# Designing a nanobody against PqqD

A surface that mixes oily and charged side chains poses two problems at once: a binder must cover the hydrophobic groups while finding partners for the polar groups it takes out of water. The target here, coenzyme PQQ synthesis protein D (PqqD) from Bacteroidota, presents such a surface, with largely hydrophobic strands bordered by polar loops and charges of both signs. All structures and outcomes below are computed predictions, not laboratory measurements.

Target sequence: MKLTQGTLDKLSDILGQSDYIVRYERGNFQSGWCLLESKKVVVLNKYLDLEGKINTLLDLIPQVSIDIDKLTHESQLLYDDIIKKANLIDPA

Starting nanobody: QVQLQESGGGLVQAGGSLRLSCAVSGITVDDNPMYWYRQAPGKQRELVAIIFSDGDTLYADSAKGRFTISRDNTKNTVYLQMDNLKPEDTAVYYCNAPYGSGQYWGQGTQVTVSS

This is the structural model for those sequences.
């Protein structure tokens, strides 16, 4: 997977299409996600570089609930690839 | 070095109000997202409100319209104003901040709402 802004945008689209609220925040913390009852929130550290942001989303997307029926075809293909890679090469 | 200390809990009748405070050291409250959680006996801890570094806020549906998260940057303190309290709001309320590789919590403050 190329480490480009375009890649980051496509990964972000997967979350946005599942109604995640994505926030980039200042501070010194690990990026993560939380549930606010019905609201789904991803909080990313804004100081991560492009590679850090992409890797964070690649790690996070398999851990969160994604509404596959709402994904565009392009997003669904990317999502399937992410899940396949997470299952095959998920080192501890 | 990071410390969070909640206060302002107590016993209140249904329909009443309380203002919780979270005194923070080691983190600047307007340069990090800050969170309020609660935990009722026998239940999982749940998130009730977020205040983001830019001052924007989000609330759980059960709290929306009744609870207001805010901060005072000069006192480095986060607040939770709770209005129109209901017995189901009875819980220990925790202030929370993720920082570094960890999560930091206060000791909690008990809120008990009687009918």
């Amino acid at each position: 997977m190329k480490l480009t802004q375009g890649t980051l945008d496509k990964l972000s689209d997967i979350l946005g299409q599942s109604d995640y609220i994505v926030r980039y925040e200042r501070g010194n913390f690990q990026s993560g996600w939380c549930l606010l009852e019905s609201k789904k929130v991803v909080v990313l550290n804004k100081y991560l570089d492009l590679e850090g942001k992409i890797n964070t989303l690649l790690d996070l997307i398999p851990q969160v609930s994604i509404d596959i029926d709402k994904l565009t075809h392009e997003s669904q293909l990317l999502y399937d690839d992410i899940i396949k890679k997470a299952n095959l090469i998920d080192p501890a | 070095q990071v410390q969070l200390q909640e206060s302002g809990g107590g016993l209140v009748q249904a329909g009443g109000s309380l203002r919780l405070s979270c005194a923070v050291s080691g983190i600047t409250v307007d340069d990090n997202p800050m969170y309020w959680y609660r935990q009722a006996p026998g239940k999982q801890r749940e998130l009730v409100a977020i205040i983001f570094s830019d001052g924007d806020t989000l609330y759980a549906d059960s709290a929306k319209g009744r609870f207001t998260i805010s901060r005072d940057n000069t006192k480095n303190t986060v607040y939770l104003q709770m209005d129109n309290l209901k017995p189901e709001d009875t819980a220990v309320y925790y202030c929370n901040a993720p920082y570094g590789s960890g999560q930091y919590w206060g000791q909690g403050t008990q809120v008990t709402v009687s009918s």

Numbering is sequential along each chain and follows no antibody scheme. In the starting model, the binder's CDR1 loop meets target Arg26 and Phe29, and CDR3 runs along target Asn28 to Gln30. CDR2 faces target Arg23 and Glu25 and, with nearby framework residues, covers the strands. Each mutant is compared with the parent sequence, meaning the best binder so far, and its mutations are discarded unless stated otherwise.

Mutant 1. The binder is altered by Ile50→Met + Tyr59→Asp + Tyr99→Trp, and its predicted grip is greatly loosened. In the parent, Ile50 grazes target Cys34 and Val41, the Tyr59 backbone hydrogen-bonds to target Lys39, and Tyr99 rests against target Asn28. The mutant cannot be placed reliably on the target, and the three effects cannot be separated.

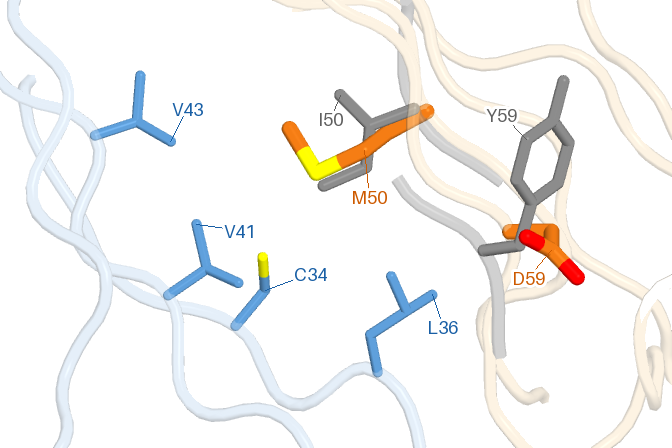
Tyr59→Asp and Ile50→Met are overlaid on the parent's pose, with old side chains gray, new ones orange, and target Cys34, Leu36, Val41 and Val43 blue. Each close-up shows one of several predicted models, with close polar atoms joined by dashes; the text follows the consensus of the predictions, so the two can differ.

Mutant 2. For this binder, Asp56→Tyr + Leu58→Ala is predicted to hinder binding. Tyr56 lies against target Arg23 but cannot replace the aspartate's salt bridge. Ala58 gives up the leucine's contacts with target Ile21 and Val41 and only brushes Leu36. Either loss could account for the decline.

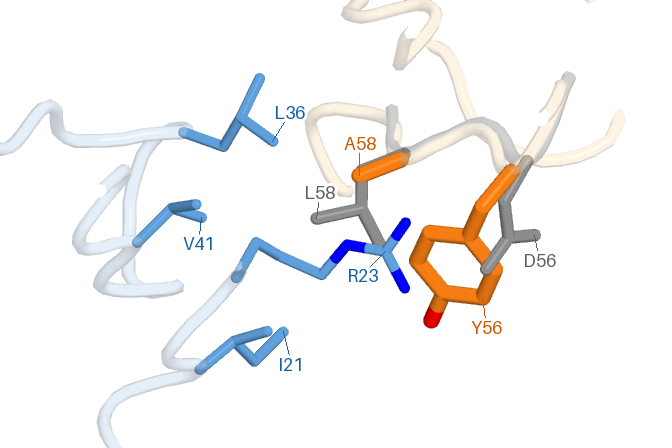
Leu58→Ala and Asp56→Tyr are shown with target Ile21, Arg23, Leu36 and Val41.

Mutant 3. With Ser53→Met, modelled association is strongly disfavored relative to the parent sequence. Ser53 hydrogen-bonds to target Glu25 through both backbone and hydroxyl, and sits against target Arg26. No convincing complex emerges with methionine, which suggests that this polar niche has little room for a long side chain.

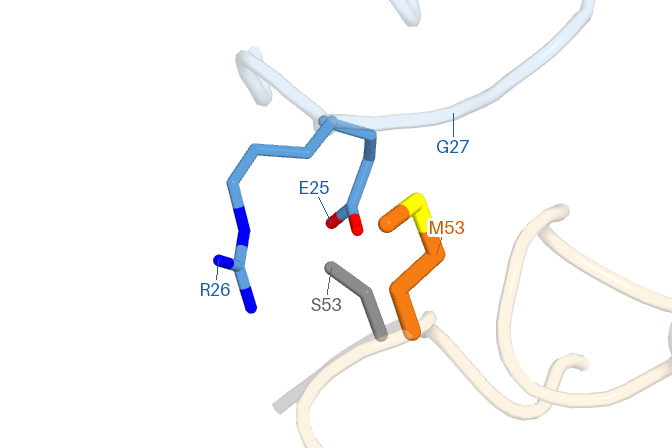
Ser53→Met is shown beside target Glu25, Arg26 and Gly27.

Mutant 4. Introducing Ile50→Val + Ser53→Asp + Tyr99→Met loosens the predicted grip. Asp53 gains a salt bridge to target Arg26 but brings negative charge close to target Glu25. Val50 makes no lasting contact, and Met99 only skims target Gln30. Elsewhere, binder Phe52 gains contact with target Val41, while contacts with target Cys34, Ser38 and Lys39 are lost. Charge repulsion is one plausible cause among several.

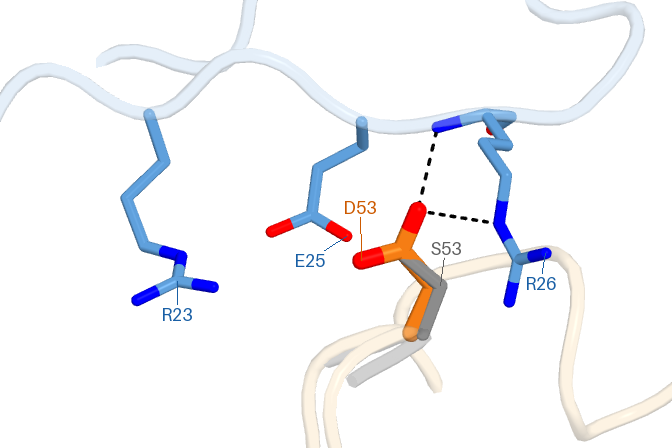
Ser53→Asp is shown among target Arg23, Glu25 and Arg26.

Mutant 5. Gly100→Ser is predicted to be roughly binding-neutral. In CDR3, Gly100 forms backbone hydrogen bonds with target Asn28 and Gln30. Serine keeps the first and loses the second, but adds a side-chain bond to Asn28 and packing against target Asn28 and Phe29. Binder Tyr99 also bonds to Asn28. The gains and the loss appear to cancel.

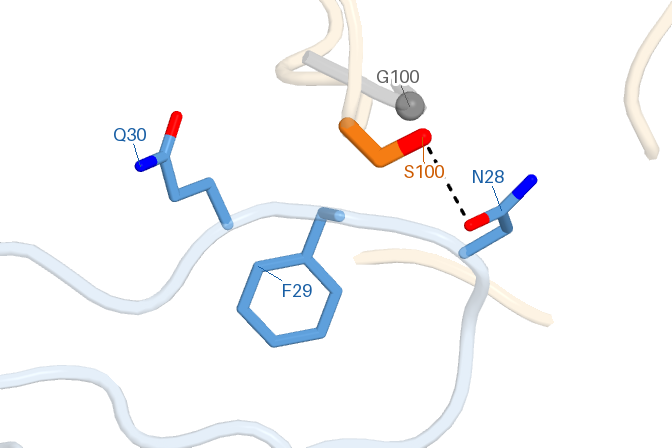
Gly100→Ser is shown with target Asn28, Phe29 and Gln30.

Mutant 6. For the binder carrying Leu58→Val, computed association is strongly disfavored. Leu58 reaches from CDR2 to target Ile21 and Val41, whereas the valine mutant has no dependable binding mode. Shortening may not be the whole explanation, since the alanine-bearing mutant 2 suffers less. Valine's branching next to the backbone may also fit poorly.

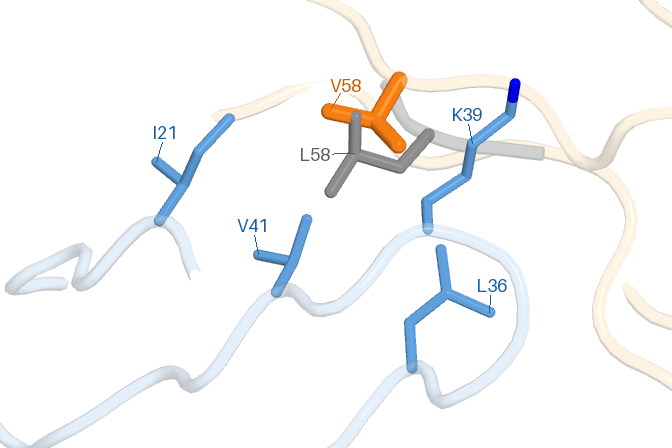
Leu58→Val is shown facing target Ile21, Leu36, Lys39 and Val41.

Mutant 7. The binder is altered by Asp30→Arg, and its predicted grip stays about the same. Both residues hydrogen-bond from CDR1 to target Arg26 through their backbone. That bond needs no particular side chain, which probably explains why even a charge reversal is tolerated.

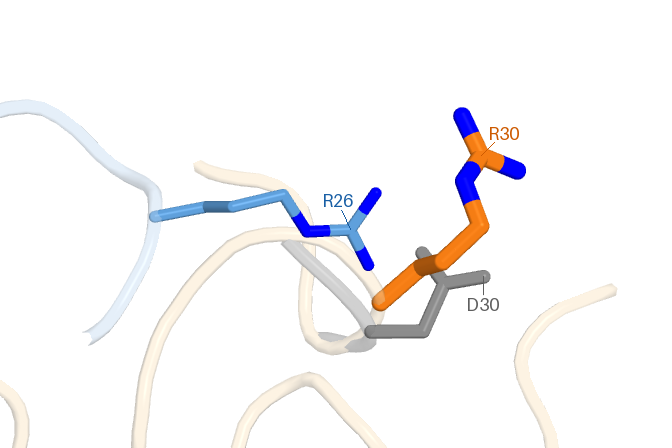
Asp30→Arg is shown near target Arg26.

Mutant 8. Tyr35→Lys + Gly100→Asn is predicted to hinder binding severely. In the parent, Tyr35 lightly contacts target Cys34 and Val43, while Gly100 pairs with the target loop's backbone. The mutant yields no trustworthy complex. A lysine charge beside hydrophobic strand residues could be costly, but this pair does not isolate that effect.

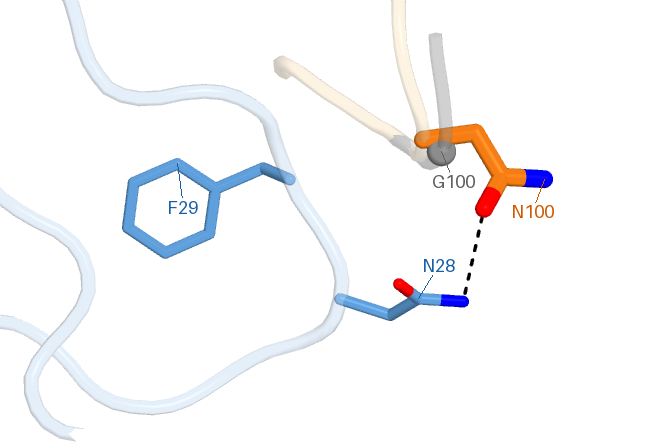
Gly100→Asn is shown beside target Asn28 and Phe29.

Mutant 9. With Tyr99→Asp, modelled association is on par with the parent sequence. The ring's packing against target Asn28 gives way to glancing contacts with Phe29 and Gln30. Nearby contacts also shift, and binder Gly100 loses its bond to target Gln30. The aromatic ring seems to contribute little overall.

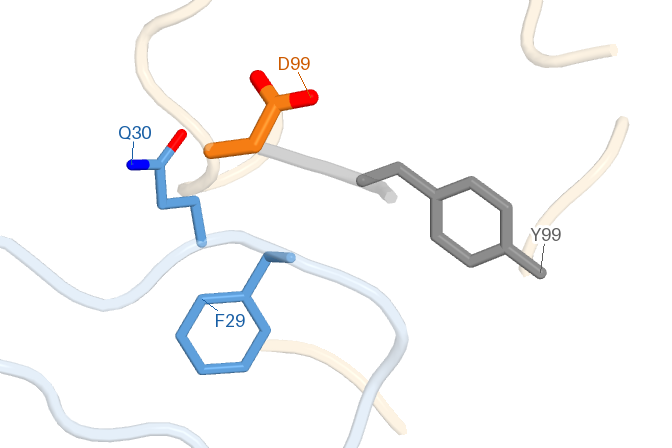
Tyr99→Asp is shown with target Phe29 and Gln30, the parent overlaid on the mutant's pose.

Mutant 10. Introducing Asp54→Ser tightens the predicted grip. In CDR2, a salt bridge to target Arg23 becomes a hydrogen bond, and the Ser54 backbone gains a bond to target Glu25. Binder Asp56 keeps its own bridge to Arg23 and now packs against it, while the Ser53 hydroxyl switches from target Glu25 to the Arg26 backbone. One carboxylate may be enough for Arg23, and removing the other may ease repulsion near Glu25. Ser54 enters the parent sequence.

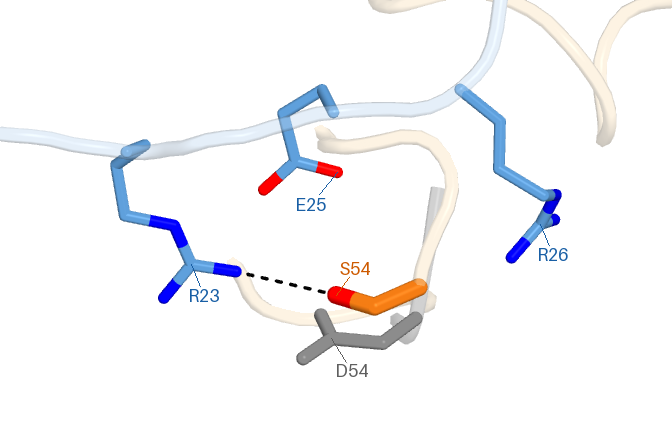
Asp54→Ser is shown with target Arg23, Glu25 and Arg26.

Mutant 11. For this binder, Asp56→Glu is expected to hinder binding. Both acids lie against target Arg23 and form a salt bridge, so their direct contacts do not explain the result. The extra methylene may displace CDR2, since binder Ser54 loses its backbone bond to target Glu25 as Ser53 regains a side-chain bond there.

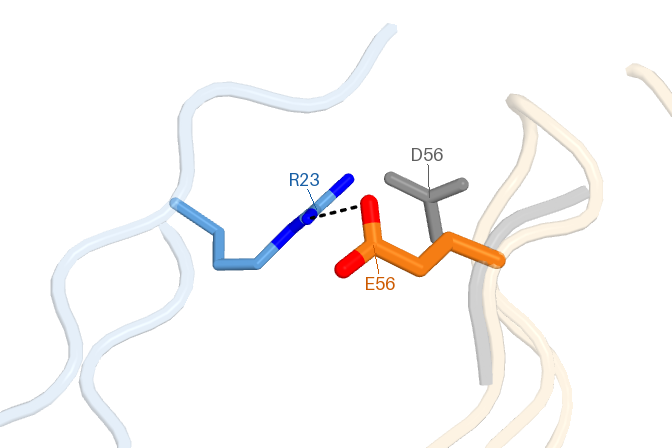
Asp56→Glu is shown against target Arg23.

Mutant 12. For the binder carrying Pro98→Lys + Gly100→Asn, predicted association is favored over the parent sequence. Lys98, like the proline, only grazes target Asn28 and Phe29. Asn100 preserves both backbone bonds to target Asn28 and Gln30 and adds a side-chain bond to Asn28. That addition may help, although a contribution from Lys98 cannot be excluded. The result also points to Tyr35→Lys as the likelier problem in mutant 8. Both Lys98 and Asn100 are carried forward.

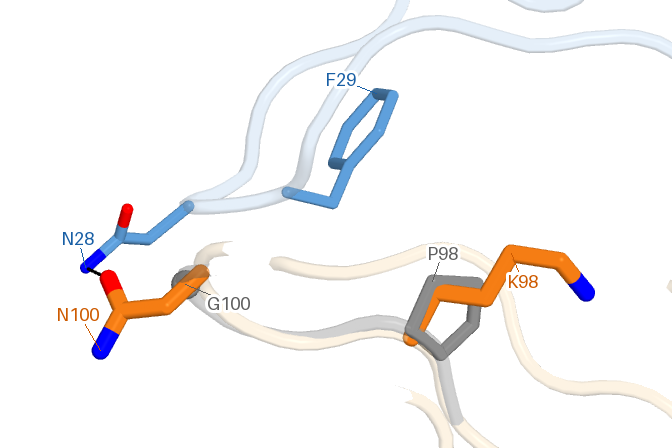
Gly100→Asn and Pro98→Lys are shown with target Asn28 and Phe29.

Mutant 13. The binder is altered by Phe52→Tyr + Leu58→Lys, and its modelled grip is greatly loosened. In the current parent, Phe52 lies across target Arg23 and Glu25, and Leu58 contacts target Ile21 and Leu36. The mutant has no reliable placement. Burying a lysine in that hydrophobic patch is a likely penalty, though the new hydroxyl may also matter.

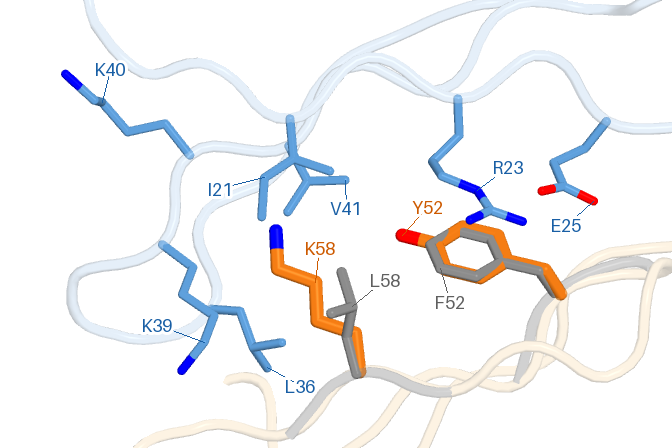
Phe52→Tyr and Leu58→Lys are overlaid on the parent's pose near target Ile21, Arg23, Glu25, Leu36 and Val41.

Mutant 14. Asn32→Thr is predicted to hinder binding. From CDR1, the asparagine hydrogen-bonds to the backbone of target Asn28. Threonine merely brushes target Arg26 and Phe29, so the cost probably comes from losing that bond.

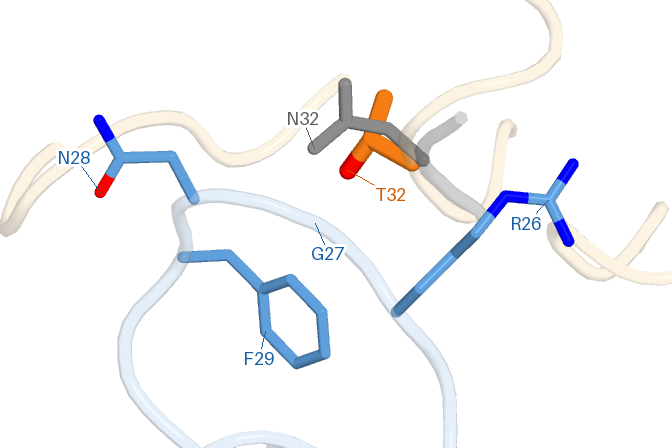
Asn32→Thr is shown along target Arg26, Gly27, Asn28 and Phe29.

Mutant 15. With Ser53→Gln + Asp56→Asn + Leu58→Tyr, computed association is strongly disfavored relative to the parent sequence. These mutations enlarge the small residue beside target Glu25 and Arg26, neutralize the partner of target Arg23, and introduce a bulky ring where leucine meets target Ile21 and Leu36. No credible complex results, and any of the three could be responsible.

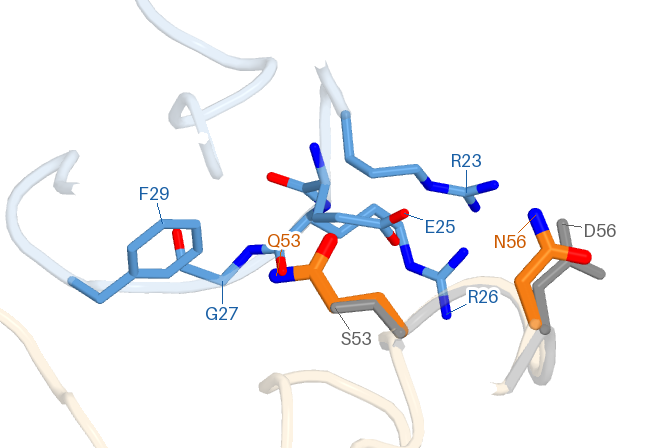
Ser53→Gln and Asp56→Asn are overlaid on the parent's pose near target Arg23, Glu25 and Arg26.

Mutant 16. Introducing Pro33→Thr + Ser53→Asn + Asn100→Gly sharply loosens the predicted grip. The binder gives up a proline that rests on target Glu25 and Phe29, the serine beside target Arg26, and an amide bonded to target Asn28. Its position on the target becomes uncertain. Crowding at binder position 53 would fit the earlier results, but is not isolated here.

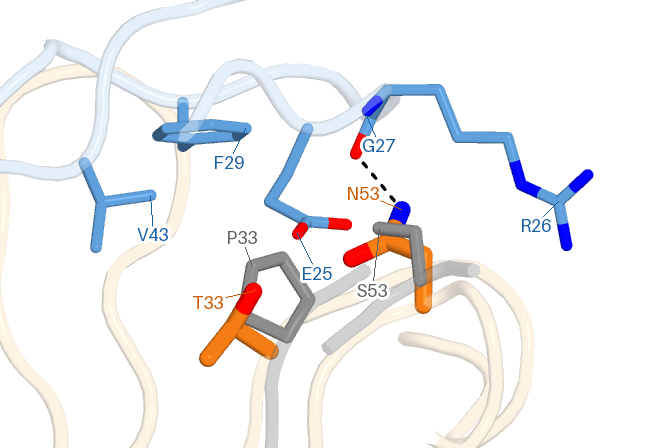
Ser53→Asn and Pro33→Thr are shown with target Glu25, Arg26, Gly27, Phe29 and Val43.

Mutant 17. For this binder, Asn32→Thr + Phe52→Trp + Tyr99→Gly is predicted to help binding. Trp52 retains the contacts with target Arg23 and Glu25 and extends to Val41 and Val43. Gly99 trades packing against target Asn28 for a backbone bond with Gln30, while binder Lys98 and Asn100 settle against target Phe29. Thr32 again forfeits the bond to target Asn28, and binder Ser53 and Ser54 also lose hydrogen bonds. Because Asn32→Thr alone is unfavorable, the gain probably comes from Trp52, Gly99 or both. All three mutations are kept.

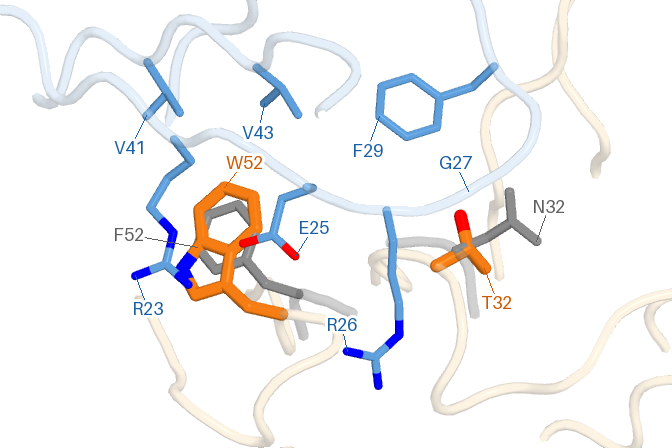
Phe52→Trp and Asn32→Thr are shown with target Arg23, Glu25, Arg26, Phe29, Val41 and Val43.

Mutant 17 is the best design overall, with a confidently modelled interface and far better predicted binding than the starting nanobody. It carries Asn32→Thr + Phe52→Trp + Asp54→Ser + Pro98→Lys + Tyr99→Gly + Gly100→Asn.

Final sequence: QVQLQESGGGLVQAGGSLRLSCAVSGITVDDTPMYWYRQAPGKQRELVAIIWSSGDTLYADSAKGRFTISRDNTKNTVYLQMDNLKPEDTAVYYCNAKGNSGQYWGQGTQVTVSS

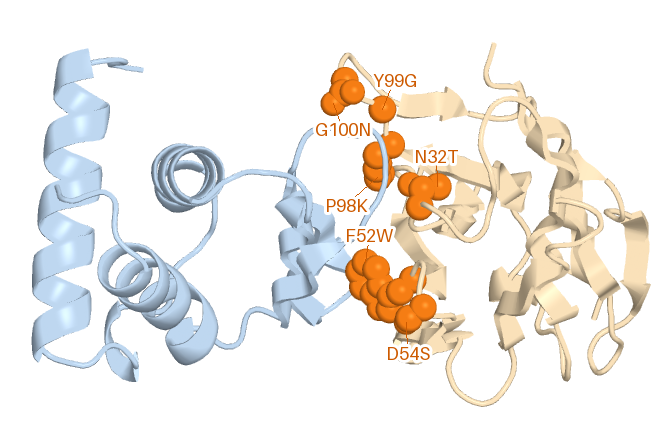
The final complex is shown with the target pale blue, the binder pale orange, and side chains that differ from the start as orange spheres.

Against this target, the predictions favor a closely fitted CDR2. Binder position 58 calls for leucine against the hydrophobic strands, position 53 for a small serine beside target Glu25 and Arg26, and position 56 for aspartate to pair with target Arg23. Neutral serine is preferred to a second acid at binder position 54. The best design also spans the charged and hydrophobic patches with Trp52, and follows the target's Asn28 to Gln30 loop with Lys98, Gly99 and Asn100, although these choices are supported only in combination. Binder framework residues Leu47 and Ala60 to Ser62 complete the interface but remain untested.

The predictions weigh against enlarging binder Ser53, lengthening Asp56 or replacing Leu58, and more tentatively against putting charge beside the target's hydrophobic strands. Thr32, despite its place in the final binder, is disfavored on its own. There is more freedom at binder positions 30 and 99, where the final contacts are made by the backbone.